# Minibinder substitutions at the interface with 6-carboxy-5,6,7,8-tetrahydropterin synthase

Target, a bacterial 6-carboxy-5,6,7,8-tetrahydropterin synthase: MEDNPKKISITCSLNIHAAHKLYRDDWSQQKNRDVFGHCCDLHGHQYRLEVTIKGGIDPETGMLMNGYALENLVKQNILTQLDHKFLNDHPFFKDRLTTVEWISVWVFDEIKKKLPSPCVLQKVKLWETPDLYAEYEN

Starting minibinder, 71 residues: MKIYTESEFFIFALRQFQDYFKNNGLDISGSTPKIVKQLDEITKEKEKEGGLFSEDEAYEYIEEIIEAVLQ

Folding the sequences together gives this model.
Amino acid sequence: MEDNPKKISITCSLNIHAAHKLYRDDWSQQKNRDVFGHCCDLHGHQYRLEVTIKGGIDPETGMLMNGYALENLVKQNILTQLDHKFLNDHPFFKDRLTTVEWISVWVFDEIKKKLPSPCVLQKVKLWETPDLYAEYEN
Amino acid sequence: MKIYTESEFFIFALRQFQDYFKNNGLDISGSTPKIVKQLDEITKEKEKEGGLFSEDEAYEYIEEIIEAVLQ
């Protein structure tokens, strides 16, 4: 029996609400204000997270992955750490700014660790606002 | 009359806390973990009741958190 040649992607979308500030502790308050503007103050976003996986269609189920299983994987590994949290206190951000770019990198790496074979994590897209997102593919 | 979803309340409340501390010459940094924890608790509790905030309720919760954090 030949392997399944069909490749498909599916995307799971969830919202994350988090508080943060863009602030370097090694800079003066004025320098942080000058560089980051109002973003150096405590504020929050409703981020929209899109997680895209790729793989074959299982002939027995007709699915790449159960959509509830993907959603639960993201909730259990990402939302438990970020949703309704102050991001600056998360260990990953000890030495990193809490930019949508760095949040996207962290999310990708965490999901990649947990995603079952043969599913492949294709990309993470994280909307910081309705008009601004970051994507991370590697 | 403004009605807030949980998301709108979370974002609105954080703005109100930052403005309050700034306008009163207070440093929010030490209070931020407690503020965010209280917001999490309130939004979870509110979800049991339908997950919507009237404008009056939103301000009442914000005042309660400020009092709790500063007292």

The target site comprised strand residues His17–Ala19 and His43–Gln46, with nearby loops bearing Lys21, Leu42 and Asp83–Phe86. Binder helix 1 lay against the strands, and helix 2 against the loops. All structures and binding outcomes here were computational predictions, not assay results. Each mutant was compared with its parent, the best design up to that point.

## The two contact helices

The F10M/L14E/V36L mutant was predicted to lose much of its affinity. In the parent, binder Phe10 lay against target His17, Ala18, Ala19 and His84, Leu14 against target Ala19, Leu42 and His43, and Val36 against target Lys85 and Phe86. The mutant could not be placed reliably. Burying a carboxylate at position 14 may have been costly, but the substitutions were not separated.

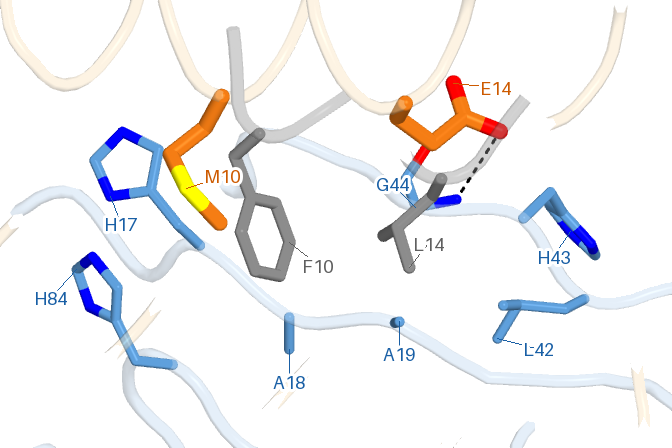
F10M and L14E near target Ala19, Leu42 and His84, with old side chains gray, new ones orange and target residues blue. Dashes in these pictures mark polar contacts in a single prediction; the discussion ignores those that don't recur across predictions.

S29H/T32A boosted predicted affinity, and this mutant became the parent. Binder Ser29 had only grazed target Lys21, whereas His29 made a backbone hydrogen bond to it, packed against target Tyr23 and hydrogen-bonded to target Asp41. Binder Ala32 kept threonine's contacts with target Leu42 and Phe86. Either histidine's longer reach or the removal of a hydroxyl from a nonpolar patch could have helped.

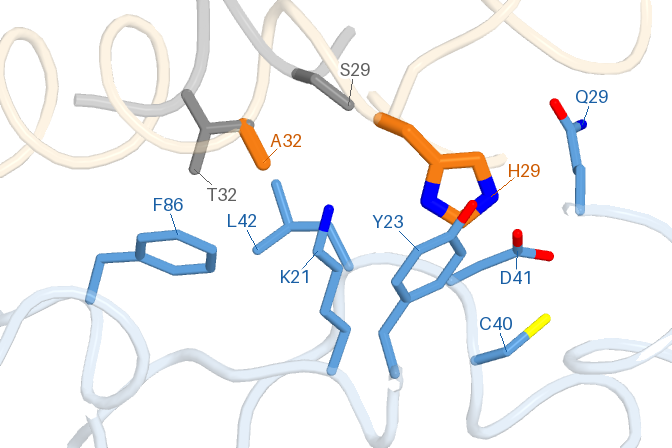
S29H and T32A with target Lys21, Tyr23, Asp41, Leu42 and Phe86.

Modelled binding improved with I11L, which was carried forward. Binder Leu11 retained isoleucine's packing against target His17, Gly44 and His45 and also reached Gln46, although that contact came and went in later models. Leucine branches farther from the backbone, which may have suited both the helix and this surface.

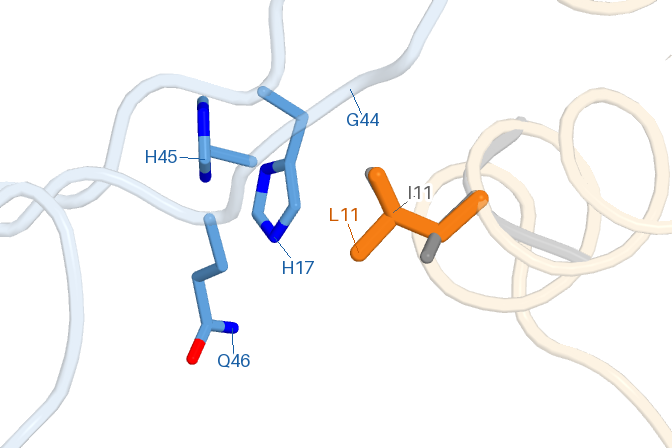
I11L with target His17, Gly44, His45 and Gln46.

F10M/I35L was unfavorable for predicted binding and was discarded. Binder Met10 lost phenylalanine's contact with target Ala19, Leu35 largely withdrew from target Leu42, and Leu11 lost target His17 and Gln46. Both substitutions preserved hydrophobicity, suggesting that shape also mattered.

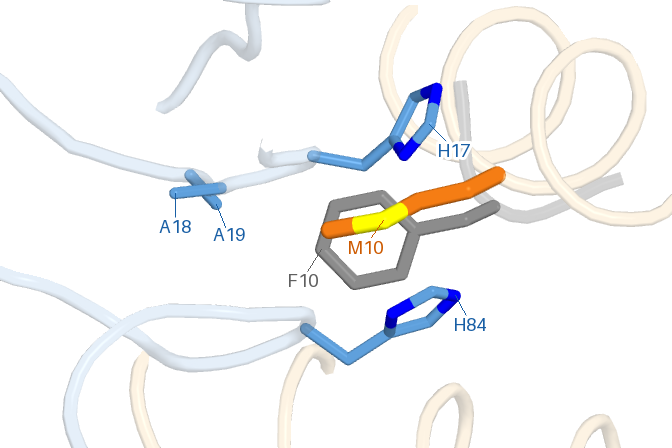
F10M with target His17, Ala18, Ala19 and His84.

S7D/P33A was classified as affinity-enhancing in the predictions and became the parent. Binder Ser7 had hydrogen-bonded to target His17; Asp7 bonded to both His17 and His84, despite the like charge of target Asp83 nearby. Binder Ala33 touched target Phe86 as proline had, and binder Asp27 gained a hydrogen bond to target Gln29. Bridging the histidines was a plausible benefit, though the contribution of Ala33 was not isolated.

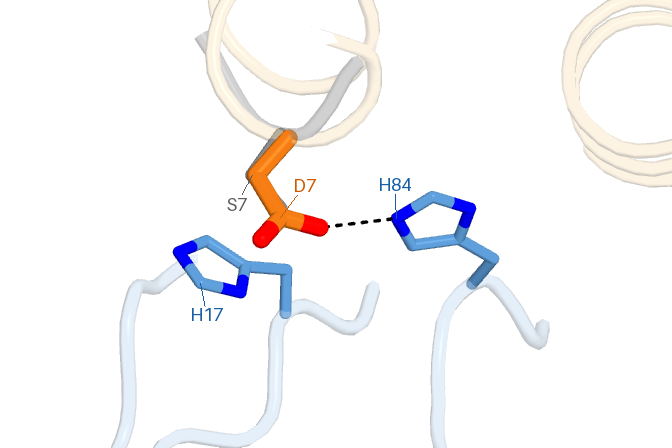
S7D with target His17 and His84.

The H29R/A32I/A33P mutant was expected to lose affinity sharply. Binder Arg29 lacked histidine's hydrogen bond to target Lys21 and its packing on Tyr23. Ile32 still met target Leu42 and Phe86, but Pro33 no longer reached Phe86, and binder Gln18 lost its hydrogen bond to the target Leu42 backbone. Added bulk may have displaced the start of helix 2.

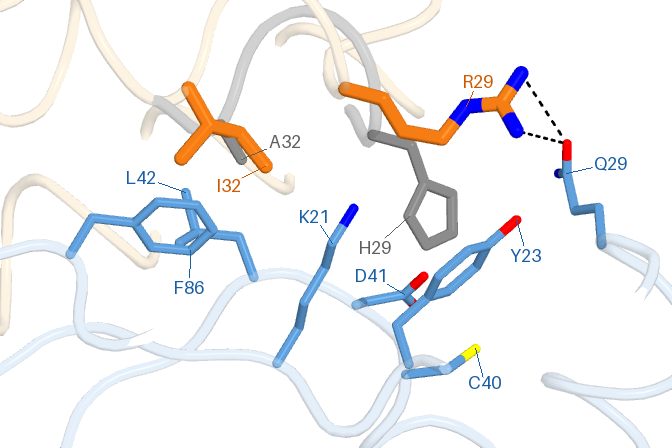
H29R and A32I with target Lys21, Tyr23, Leu42 and Phe86.

D7V/F10I severely compromised predicted affinity. No dependable binding mode emerged. Valine could not form the hydrogen bonds that binder Asp7 made to target His17 and His84, and isoleucine lacked the flat ring of binder Phe10, so either loss might have been responsible.

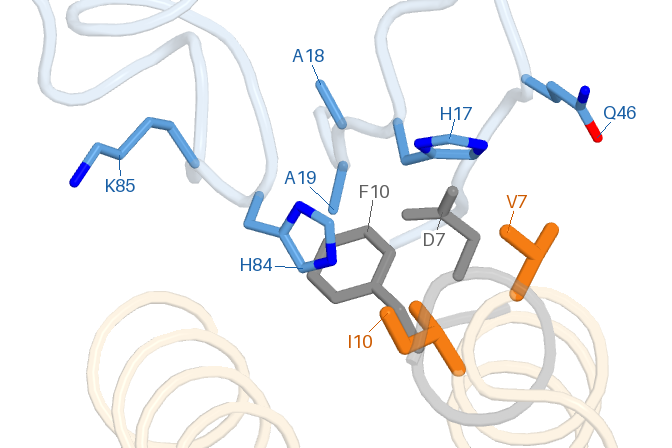
D7V and F10I with target His17, Ala18, Ala19 and His84.

## Helix 3 and the contacts around Gly44 and Leu42 of the target

Predicted binding held with A68I, and the parent was retained. Neither alanine nor isoleucine at this position in binder helix 3 made a persistent target contact, consistent with the lack of effect.

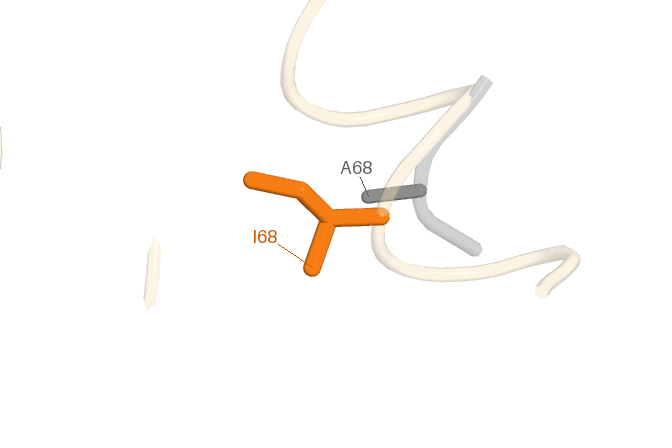
A68I, with no target residue close enough to be drawn.

L11E/D40N was strongly unfavorable in the model. Binder Glu11 gained a hydrogen bond to target His17 but gave up leucine's packing against Gly44 and His45. Neutral Asn40 could not maintain the salt bridge between binder Asp40 and target Lys85. The new hydrogen bond apparently did not compensate for these losses.

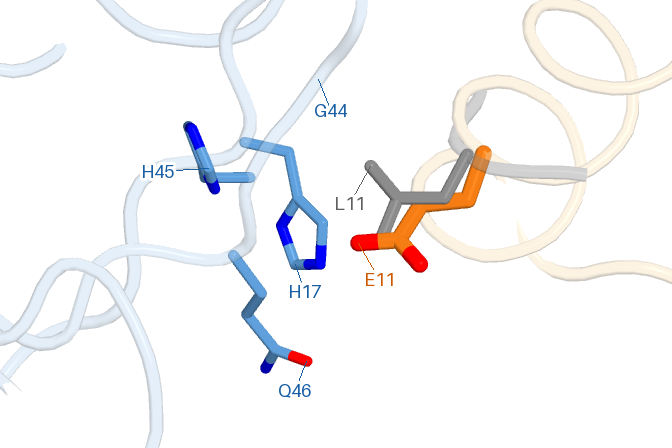
L11E with target His17, Gly44, His45 and Gln46.

Q18M/A32L was predicted to be strongly affinity-reducing. Binder Met18 packed against target Asp41 and Leu42, but lacked the amide with which glutamine had bonded to the Leu42 backbone. Binder Leu32 added contact with target Lys21, while Ile28 lost target Asp41 and Leu42. As with Ile32, a larger residue may have crowded out neighboring interactions.

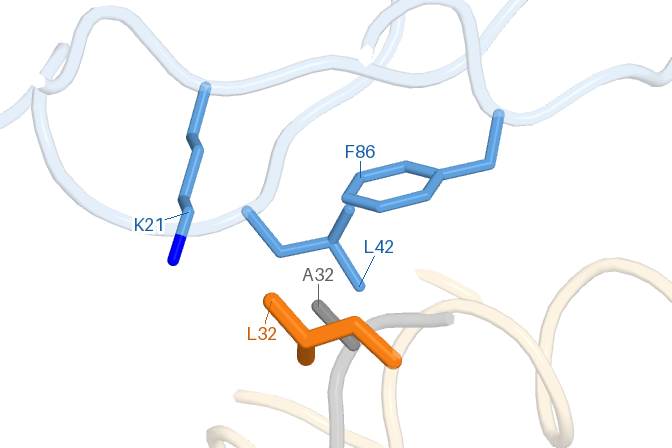
A32L with target Lys21, Leu42 and Phe86.

## The surface around target His17 and His84–Phe86

The F10N/V36L/K44Q mutant was expected to bind far more weakly. Its position on the target was uncertain. Gln44 removed a binder positive charge near target Lys85, but Asn10 replaced an aromatic ring with a small polar group. Leu36 also enlarged a binder valine that had fitted among target Ala19, Leu42, Lys85 and Phe86.

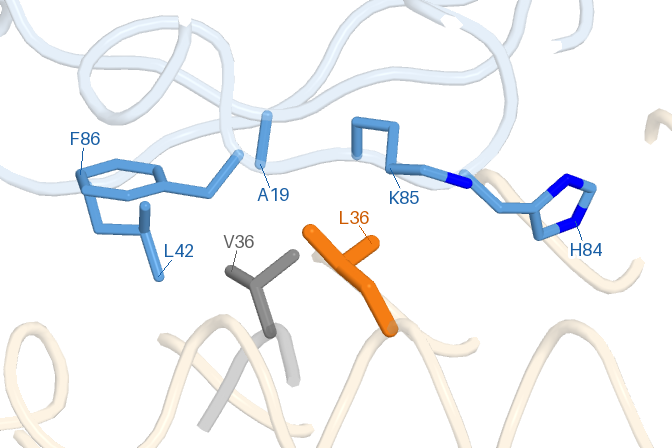
V36L with target Ala19, Leu42, Lys85 and Phe86.

D7E/F10T/I35V greatly compromised computed affinity. With no credible complex, only the chemistry offered an explanation. Binder Glu7 lengthened the side chain that had bridged target His17 and His84, while Thr10 and Val35 offered less nonpolar surface to target Ala19 and Leu42, respectively.

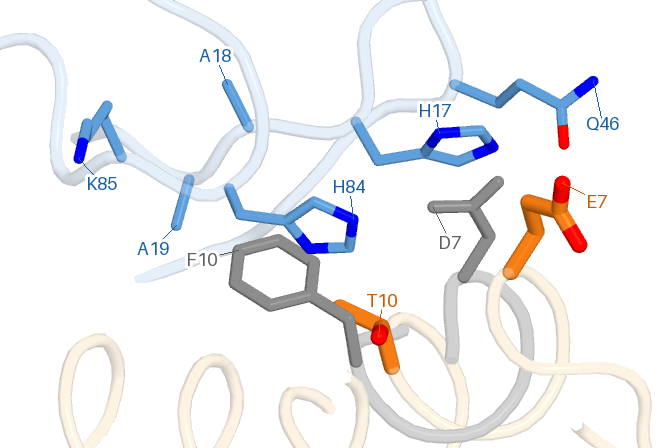
D7E and F10T with target His17, Ala18, Ala19 and His84.

Predicted binding improved with M1G/E6V/T43I, which became the parent. Binder Ile43 kept threonine's packing against target His84 but lost its hydrogen bond. Residue 6 only brushed His84 before and after, and residue 1 made no lasting contact. The contacts did not explain the gain, although a less polar environment for His84 may have contributed.

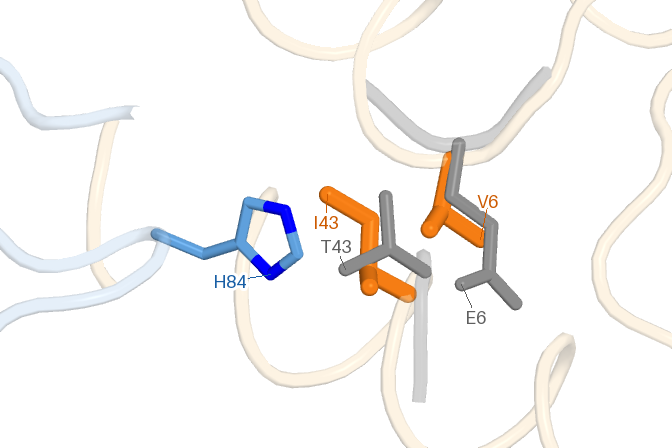
T43I and E6V with target His84.

F10L/E47K was unfavorable for modelled binding and was not kept. Binder Leu10 still touched target His17 and His84 but no longer reached Ala18 or Ala19. Binder residue 47 stayed at the fringe of His84 with either charge, making incomplete filling of the Phe10 site the likelier cause.

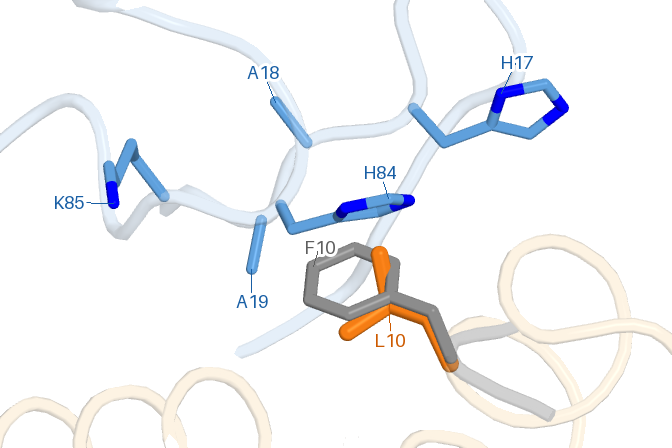
F10L with target His17, Ala18, Ala19 and His84.

D7E/H29S/V36N was classified as strongly affinity-reducing by prediction. Binder Glu7 made neither of aspartate's hydrogen bonds to the target histidines, yet remained near target Asp83. Ser29 lost the bond to target Lys21 and the packing on Tyr23. Polar Asn36 kept only target Phe86 among valine's partners. Losses were thus spread across the interface.

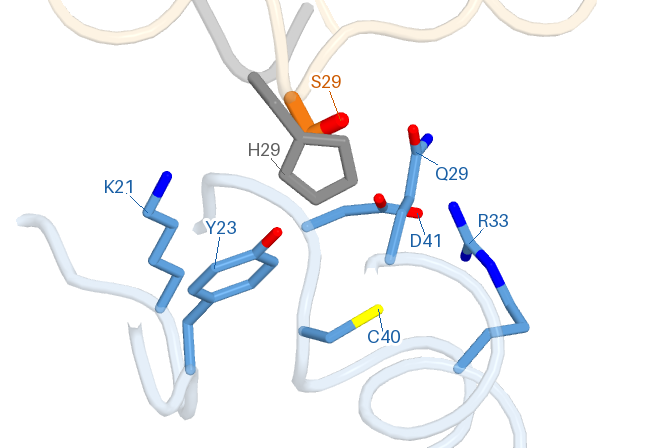
H29S with target Lys21, Tyr23 and Asp41.

The F10Y/K44E mutant was predicted to lose affinity markedly. Binder Tyr10 kept phenylalanine's contacts and added a hydrogen bond to the target Lys85 backbone, and Glu44 removed the like charge near that lysine. However, binder Val36 lost target Ala19 and Lys85, and Leu11 shifted from target Gly44 to Gln46. Accommodating the hydroxyl may have disturbed this packing, though Glu44 could not be excluded as a cause.

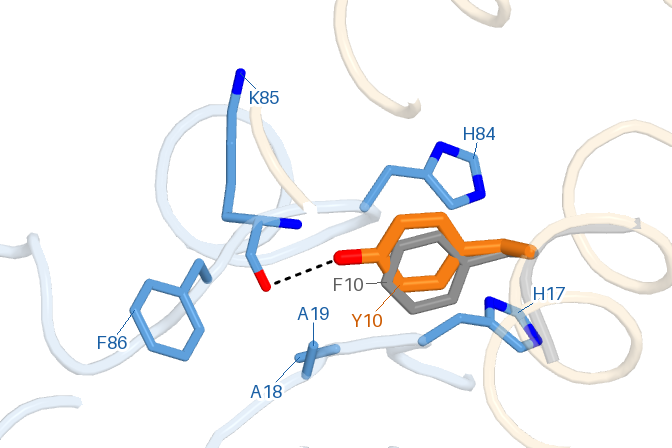
F10Y with target His17, Ala19, His84 and Lys85.

V6Y/F10K heavily compromised expected affinity. The mutant had no well-defined placement. Binder residue 6 had been peripheral to target His84, so the more probable liability was Lys10, which put a charge where phenylalanine had packed against target Ala18 and Ala19.

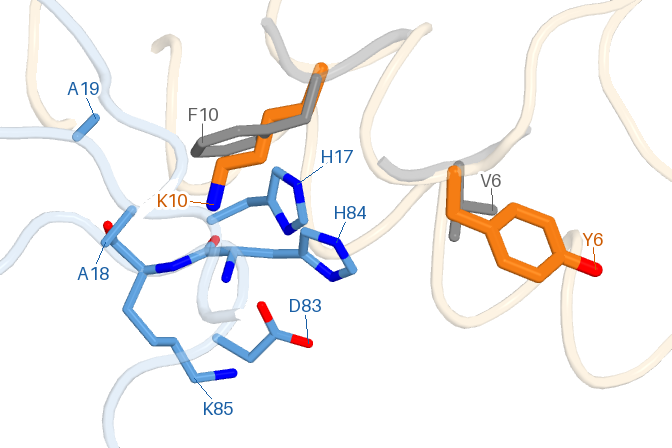
F10K and V6Y, laid onto the parent's pose, with target His17, Ala19, Asp83 and His84.

## The interface as a whole

The best design combined M1G/E6V/S7D/I11L/S29H/T32A/P33A/T43I. It was predicted to bind far better than the starting design, with a confidently modelled interface.

Final sequence: GKIYTVDEFFLFALRQFQDYFKNNGLDIHGSAAKIVKQLDEIIKEKEKEGGLFSEDEAYEYIEEIIEAVLQ

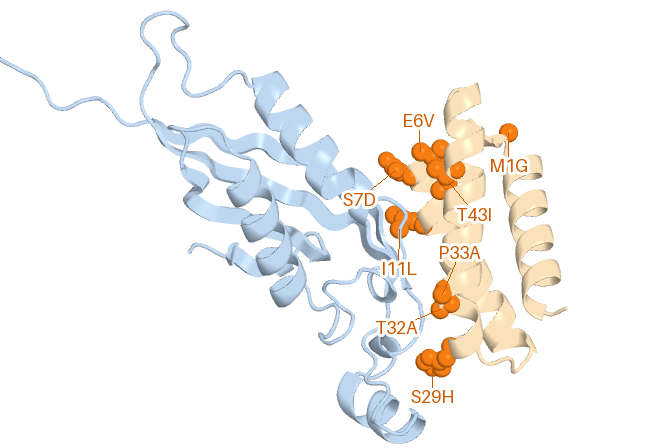
The final complex, with the target pale blue, the binder pale orange and side chains that differ from the start as orange spheres.

On helix 1, the predictions favored phenylalanine at binder position 10, against target His17–Ala19 and His84. Every mutant replacing it fared worse, although each carried other substitutions. Around it, they favored a short carboxylate at 7 bridging the target histidines, leucines at 11 and 14 against the strands, and glutamine at 18 bonding to the target Leu42 backbone. Only Leu11 was shown to help on its own.

On helix 2, they favored histidine at 29 beside target Lys21 and Tyr23, and small alanines at 32 and 33 against target Phe86. The favored design also had Ile35 and Val36 on target Leu42, Asp40 paired with target Lys85, and Ile43 on target His84.

The predictions argued against bulk at binder position 32, a longer acid at 7, and polar or charged residues at 10, 11, 14 and 36. They also disfavored designs that gained a hydrogen bond at the expense of close nonpolar packing.